User: The target is a CENP-V/GFA domain-containing protein: MTGTCLCGGIEFEVEAIPGMVFNCHCTRCQKSHGAAFATQAFAIRKTLIFKKGQELLQEYESTGGIRAFCRNCGSRLMNYALYGGEYLSVAVTCLAESNQIQPVAHCFTDNKLTWHNLSDQLPRYPGLPDNL
The starting binder is a nanobody, numbered sequentially along its chain: DVQLVESGGGLVQAGGSLRLSCAASGFTFSYPLMYWGRQAPGKGREWVSFISDNGGNTAYASSVKGRFTISRDNAKNTLYLQMNNLKPEDTALYYCAKVVPGRDNILYPSWGQGTQVTVSS

The predicted pose of the binder on its target:
Amino acid sequence: MTGTCLCGGIEFEVEAIPGMVFNCHCTRCQKSHGAAFATQAFAIRKTLIFKKGQELLQEYESTGGIRAFCRNCGSRLMNYALYGGEYLSVAVTCLAESNQIQPVAHCFTDNKLTWHNLSDQLPRYPGLPDNL
Amino acid sequence: DVQLVESGGGLVQAGGSLRLSCAASGFTFSYPLMYWGRQAPGKGREWVSFISDNGGNTAYASSVKGRFTISRDNAKNTLYLQMNNLKPEDTALYYCAKVVPGRDNILYPSWGQGTQVTVSS
């Protein structure tokens, strides 16, 4: 997968995990993206390569990890664990392949905006599905 | 406690078939997305196949597409992998996984112990 920010200052490549694409309705995604939800594709963190503009990547530390964005244009690009971790998630809307990448589920639908009607048949998870 | 117990591995000649099972307990099995992965000797863990909660959506790694079929039986709390036309490169320890995204879209899979598949030429 290849991706860019809005201004084009950051370009990157990363290897996707097949079928790990989710529509996240949590309030953190809503606030971070300024949107009703965020479509996130999971990828193998060690395969991440910046083709340019890595110095423009700004990190915001949240309770669950790092949310990374372009400091120049504000594009929300990726999330990863604060300490280590084998995986990251990428905002699908920043990927060149965005139209070929299909979500497999909705997550955190307890936080879905009440006016947002879902019309697909995808599984819906209210929060974390068990023991959380 | 979440428990995932794989079985059905063994030694098979190239071109043969095996059916792997993953018995699940300690959670509501019908709820999570389920995966098969594998780890060949001296290699990292590879994602093999995915199945949605009701079985309506599946995906496969290109190396196994057309040869492997994932399925689940939610009434029996069991995940399956039917492996046909096996090749020596399919030799690996096979794991099932329960997968949900965590907070801030951080992925934390739960893996089983694995079942060995060995394909002789």
């Amino acid at each position: 997968m290849t991706g860019t920010c809005l201004c084009g200052g950051i370009e990157f490549e990363v290897e996707a995990i097949p079928g790990m694409v989710f529509n996240c309705h949590c309030t953190r995604c809503q606030k971070s993206h300024g949107a009703a939800f965020a479509t996130q594709a999971f990828a193998i963190r060690k395969t991440l390569i910046f083709k340019k503009g890595q110095e423009l990547l700004q990190e915001y530390e949240s309770t669950g990890g790092i949310r990374a964005f372009c400091r120049n244009c504000g594009s929300r690009l990726m999330n990863y664990a604060l300490y280590g971790g084998e995986y990251l998630s990428v905002a699908v809307t920043c990927l060149a392949e965005s139209n070929q990448i299909q979500p497999v589920a909705h997550c955190f639908t307890d936080n879905k905006l009440t006016w947002h009607n879902l019309s697909d048949q995808l599984p819906r998870y209210p929060g974390l599905p068990d023991n959380l | 406690d979440v428990q995932l117990v794989e079985s059905g591995g063994g030694l098979v000649q190239a071109g043969g078939s095996l059916r792997l099972s993953c018995a699940a307990s300690g959670f509501t099995f019908s709820y999570p997305l389920m995966y098969w992965g594998r780890q060949a000797p001296g290699k990292g863990r590879e994602w093999v196949s995915f199945i949605s909660d009701n079985g309506g959506n599946t995906a496969y790694a290109s190396s196994v597409k057309g040869r492997f079929t994932i399925s689940r039986d939610n009434a029996k709390n069991t995940l399956y992998l039917q492996m046909n036309n096996l090749k020596p490169e399919d030799t690996a320890l096979y794991y099932c996984a329960k997968v949900v995204p965590g907070r801030d879209n951080i992925l934390y899979p739960s893996w089983g112990q694995g079942t060995q598949v060995t394909v002789s030429s």

Expert: All structures and shifts in binding here are predictions, not measurements.

User: Does F50R+L107W make the binder bind the target better?

Expert: No, predicted binding is far worse. In the baseline, binder Phe50 rests on target Val104, and binder Leu107 sits against target Met20, Phe42 and Tyr87. The variant has no reliable pose, but a charge and a bulkier ring may both suit these nonpolar spots poorly.

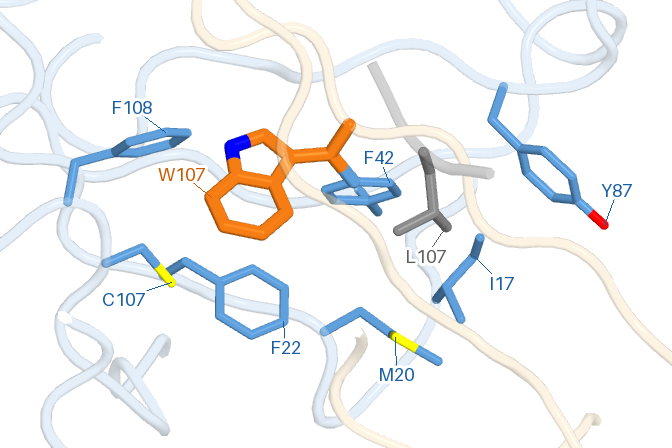
L107W near target Met20, Phe42 and Tyr87, with the old side chain gray, the new one orange and target residues blue. Only one of the repeated predictions is pictured each time, with dashes for its possible hydrogen bonds; some don't hold up in repeat predictions, and the text doesn't count them.

User: What does F27R+D104W do to affinity?

Expert: It lowers predicted affinity sharply. Binder Phe27 has no steady contact, whereas Asp104, in the CDR3 loop, forms salt bridges with target Arg28 and Arg67 and a hydrogen bond to Ser62. Tryptophan cannot pair with those charges, which may matter, though the new pose is uncertain.

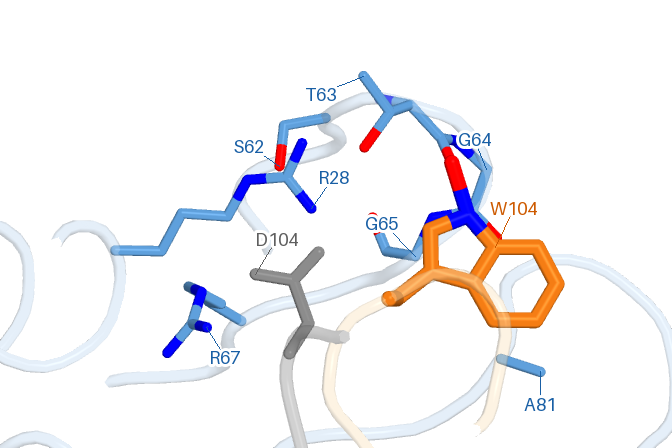
D104W among target Arg28, Ser62 and Arg67.

User: Evaluate F27Y+G102V: better, worse or equivalent?

Expert: A worse binder, as modelled. Position 27 still makes no steady contact. Binder Gly102 grazes target Phe108 and Leu128, while valine grazes Leu128 and Leu132. Binder Tyr31 also loses its packing against target Tyr125, so the loops may be shifting.

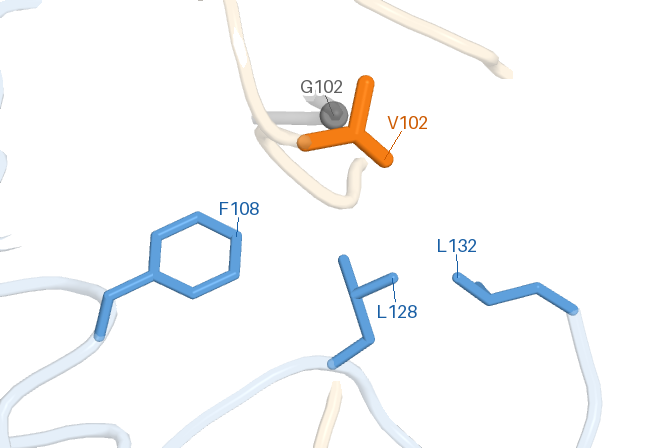
G102V beside target Phe108, Leu128 and Leu132.

User: Does V100T+R103E do anything to binding at all?

Expert: Not really, it is predicted to be neutral. Neither residue at binder position 100 holds a steady contact. Binder Arg103 lies near the like-charged target Arg28, whereas glutamate forms a salt bridge there and meets target Phe108. These seemingly better contacts don't explain the level result.

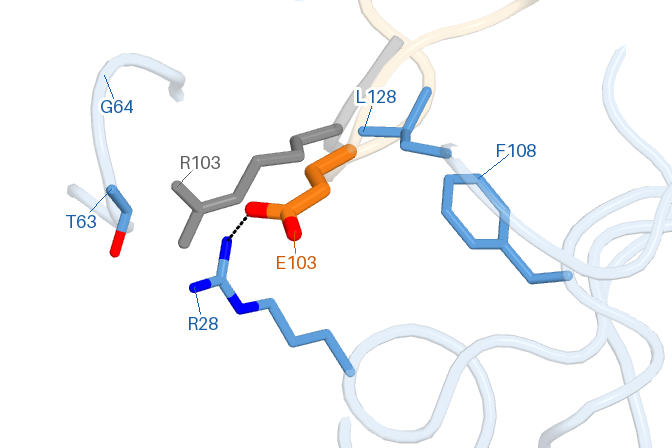
R103E near target Arg28 and Phe108.

User: What happens to binding when the binder carries G26Y+F50N?

Expert: It is expected to deteriorate. Binder Gly26 only brushes target Asn131, while binder Phe50 covers target Val104. Small, polar asparagine may cover it less well, but the variant cannot be placed reliably, and either change could be responsible.

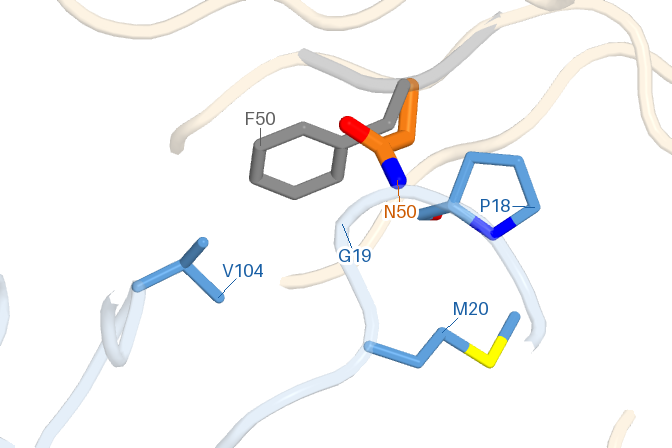
F50N near target Gly19 and Val104, with the variant laid onto the baseline's pose.

User: Does Y31F+I106N improve binding?

Expert: No, predicted binding stays about the same. Binder Phe31 keeps tyrosine's packing against target Tyr125 but not its backbone hydrogen bond. Binder Ile106 lies on target Tyr80 and Ala81, whereas asparagine just grazes Phe42, and neighboring binder residues lose backbone hydrogen bonds. These contacts appear dispensable here.

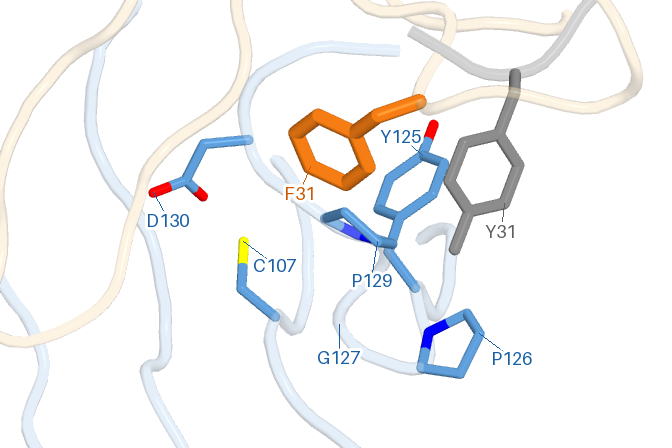
Y31F beside target Tyr125 and Pro129.

User: What does F50H+R103N do to affinity?

Expert: It lowers computed affinity. Asparagine removes the binder's positive charge near target Arg28, while histidine offers target Val104 a smaller, more polar ring. Poorer packing is plausible, but there is no dependable pose to confirm it.

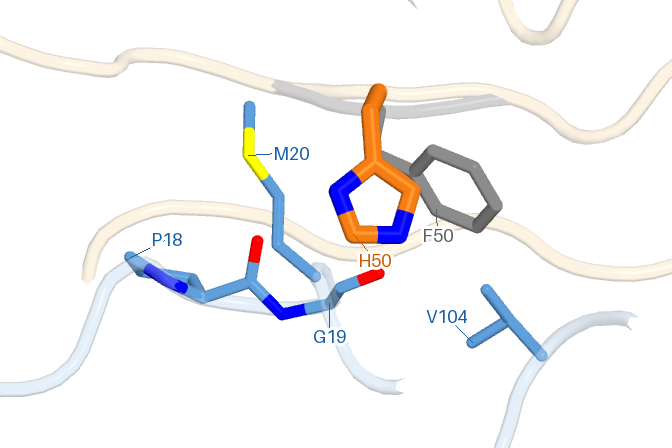
F50H near target Met20 and Val104, with the variant laid onto the baseline's pose.

User: Is L33W+D104Y a better, worse or equivalent binder?

Expert: A far worse one in the prediction, with no trustworthy pose. Binder Leu33 fits against target Phe22 and Tyr125, where tryptophan may be too large. Tyrosine at 104 also gives up the charge that pairs with target Arg28 and Arg67.

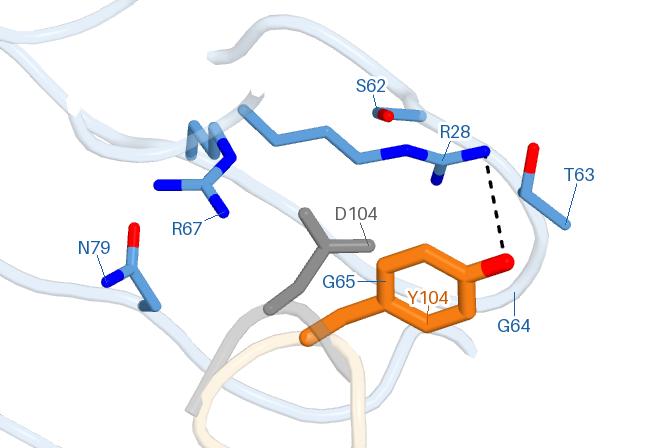
D104Y among target Arg28, Ser62 and Arg67.

User: Does N105M+I106V affect binding at all?

Expert: Not really, modelled binding holds steady. Binder Met105 loses asparagine's hydrogen bond to target Asn79 but adds packing against Phe22 and Phe42, perhaps an even trade. Binder Val106 retains isoleucine's contacts with target Tyr80 and Ala81.

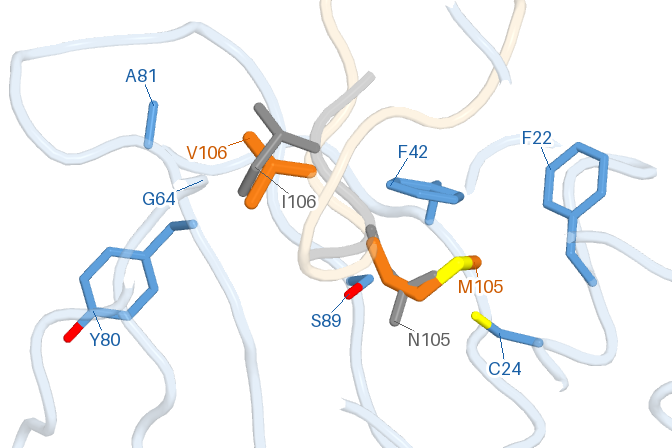
N105M+I106V with target Phe22, Phe42, Tyr80 and Ala81.

User: What happens to binding with Y31W+D53I?

Expert: It is expected to stay level. Binder Trp31 only skims target Tyr125, losing tyrosine's packing and backbone hydrogen bond. Binder Asp53 touches target Pro123, whereas isoleucine leans on Tyr125, which may compensate.

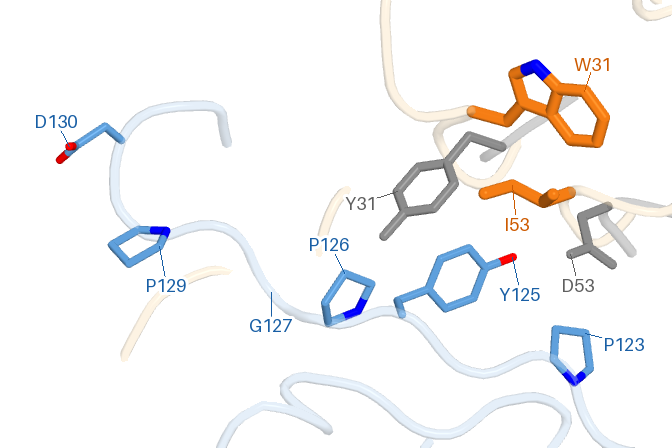
Y31W+D53I near target Pro123 and Tyr125.

User: Does D104H+L107I make the binder bind better?

Expert: No, computed binding is about the same. Binder His104 loses the salt bridges but hydrogen-bonds to target Arg28 and the Thr63 backbone, suggesting that polar bonds can stand in for charge. Binder Ile107 keeps leucine's contacts with target Met20, Phe42 and Tyr87.

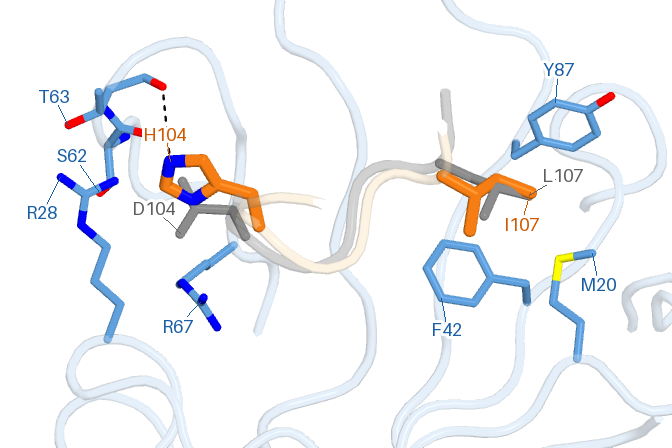
D104H+L107I with target Arg28, Thr63, Met20 and Tyr87.

User: What does Y35V+L107D do to affinity?

Expert: Predicted affinity falls steeply, and the pose is unresolved. Binder Tyr35 lies on target Met20 and hydrogen-bonds to the Gly19 backbone, a bond valine's side chain cannot make. Aspartate at 107 would bring charge into leucine's hydrophobic patch. Both could contribute.

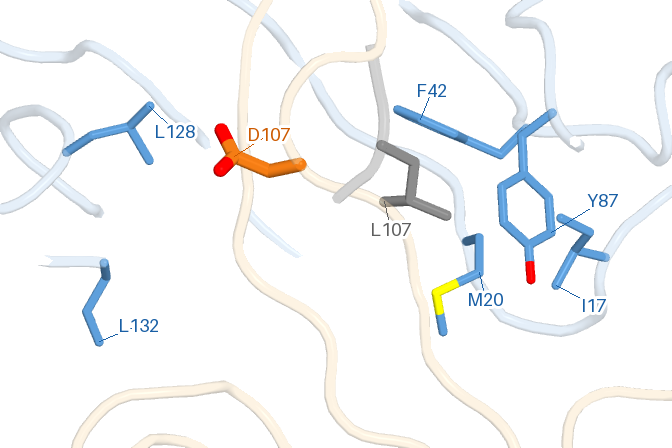
L107D near target Met20, Phe42 and Tyr87.

User: Evaluate D53N+P109I: better, worse or equivalent?

Expert: A far better binder by prediction, and both changes enter the baseline. Binder Asn53 keeps aspartate's contact with target Pro123 and adds Tyr125, while binder Ile109 meets target Tyr87 as proline does. Elsewhere, binder Lys98 gains a hydrogen bond to the backbone of target Leu132, and binder Val100 packs against that residue. This hold on the target's tail may help, but neither change can be credited alone.

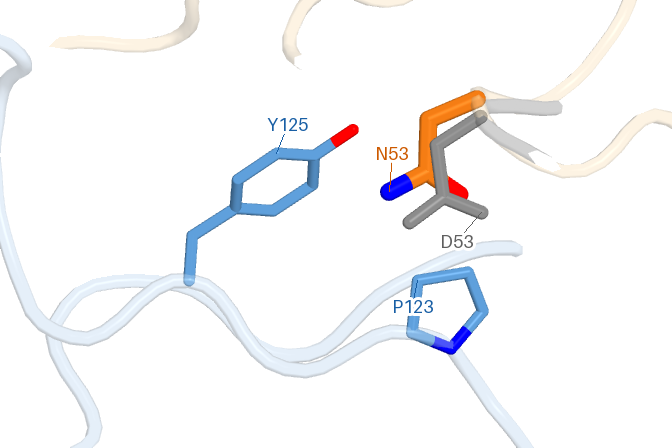
D53N beside target Pro123 and Tyr125.

User: Does D104G+L107E do anything to binding?

Expert: Yes, it greatly weakens predicted binding. Binder Gly104 loses the salt bridges to target Arg28 and Arg67, merely brushing Phe42 and Ser89. Binder Glu107 makes no steady contact, leaving target Met20, Phe42 and Tyr87. A polar anchor and a hydrophobic one seem to go together.

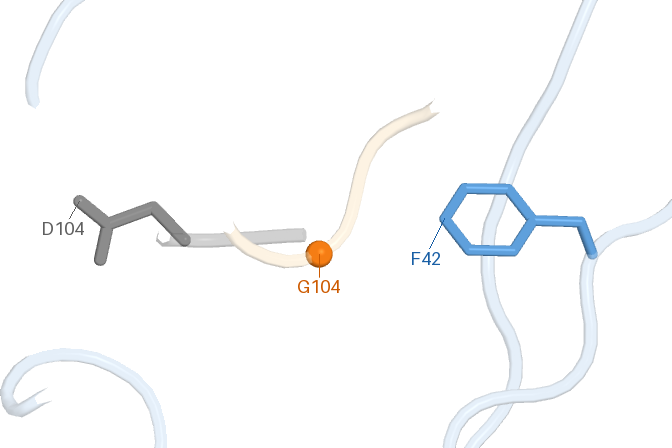
D104G near target Phe42, with the baseline binder laid onto the variant's pose.

User: What happens when the binder carries Y31D+P32A?

Expert: Binding is predicted to improve, so this becomes the baseline. Binder Asp31 keeps the backbone hydrogen bond to target Tyr125 but loses tyrosine's packing against Tyr125 and Pro129 and its bond to Gly127. Binder Ala32 loses proline's faint touch on target Tyr125.

Those losses don't explain the gain, but the target's tail might: binder Lys98 moves its hydrogen bond to the backbone of target Asn131, and binder Ser110 gains one to that of target Leu132.

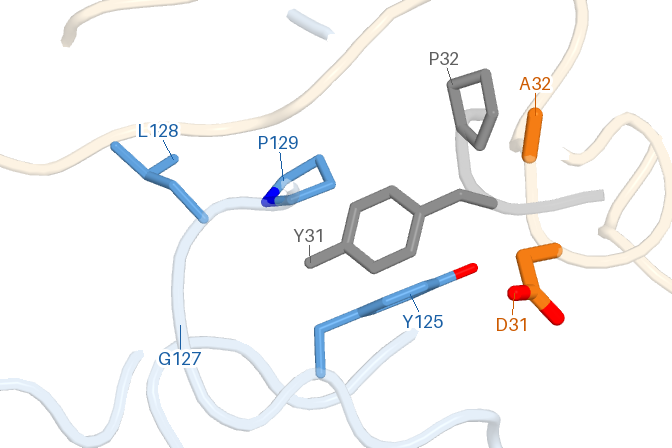
Y31D+P32A near target Tyr125, Gly127 and Pro129.

User: Does L33F+Y108K improve binding?

Expert: No, modelled binding is much worse. Binder Phe33 keeps leucine's contacts with target Phe22 and Tyr125 and adds Ala105. Binder Tyr108 rests on target Leu128 and Leu132, whereas lysine hardly reaches Asp130. Hydrogen bonds to target Gly19 and Asn131 also vanish, suggesting a wider loosening.

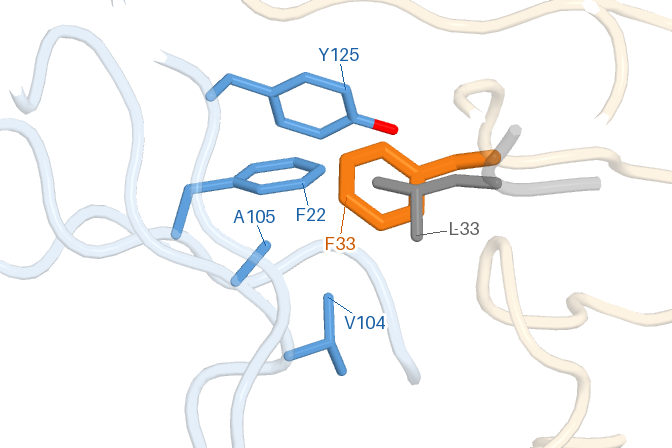
L33F among target Phe22, Ala105 and Tyr125.

User: What does F50Q+L107F do to affinity?

Expert: It lowers predicted affinity greatly, leaving no reliable pose. Glutamine removes the binder's ring from target Gly19 and Val104. Phenylalanine at 107 stays hydrophobic but may fit target Met20, Phe42 and Tyr87 less well than leucine.

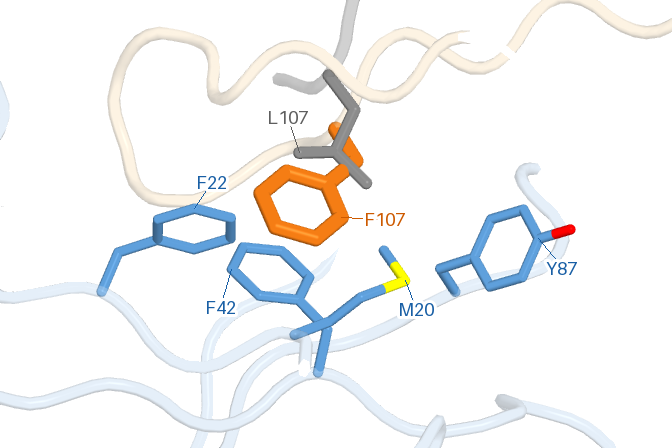
L107F near target Met20, Phe42 and Tyr87.

User: Is R103P+N105G better, worse or equivalent?

Expert: Equivalent, as computed, so the baseline stands. Binder Arg103 now lies against target Cys26 and Phe108 and hydrogen-bonds to Asn111, while binder Asn105 bonds to target Asn79 and Ser89. Proline and glycine make only glancing contacts. Binder Trp47 gains a hydrogen bond to target Tyr87, but why the losses cost so little is unclear.

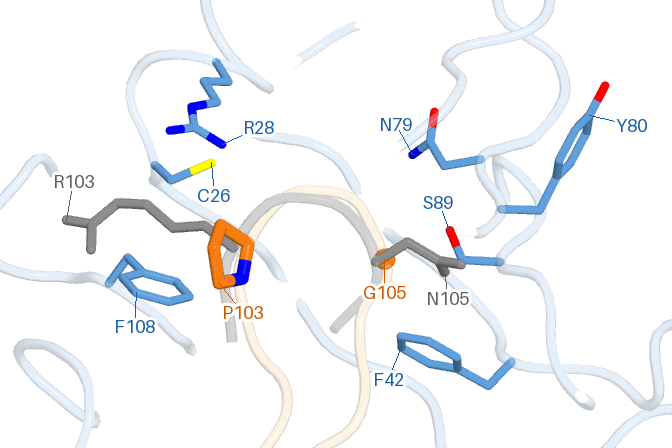
R103P+N105G with target Arg28, Asn79, Ser89 and Phe108.

User: Which design is best overall, and what does this target want?

Expert: The best carries Y31D+P32A+D53N+P109I and is predicted to bind far better than the start, with a confidently modelled interface: DVQLVESGGGLVQAGGSLRLSCAASGFTFSDALMYWGRQAPGKGREWVSFISNNGGNTAYASSVKGRFTISRDNAKNTLYLQMNNLKPEDTALYYCAKVVPGRDNILYISWGQGTQVTVSS

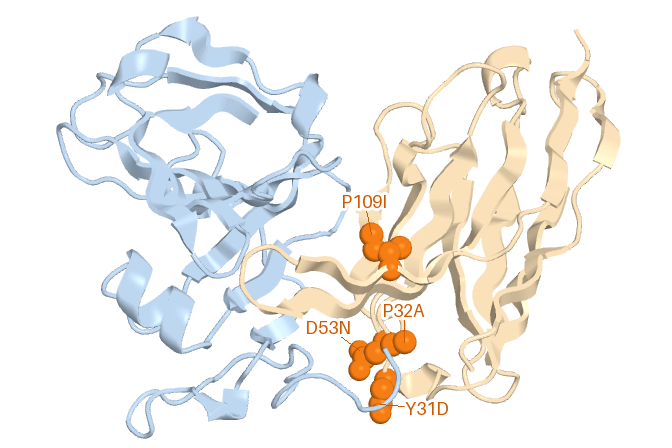
The final complex, with the target pale blue, the binder pale orange and the side chains that differ from the start as orange spheres.

Since changes come in pairs, preferences at single positions are inferences. The predictions favor a hydrophobic center on the binder: leucine or isoleucine at 107 against target Met20, Phe42 and Tyr87, phenylalanine at 50 against target Val104, leucine at 33 against target Phe22 and Tyr125, and tyrosine at 35 against target Gly19 and Met20. At binder position 104 they favor aspartate or histidine, able to bond with target Arg28.

They also favor the binder pairs Asn53 with Ile109 and Asp31 with Ala32, alongside a grip on the target's tail through binder Lys98, Val100, Tyr108 and Ser110. Binder positions 103, 105 and 106 appear more tolerant. The predictions argue against polar replacements at 50, acidic or aromatic residues at 107, large aromatics or glycine at 104, aromatics at 33, valine at 35 and lysine at 108.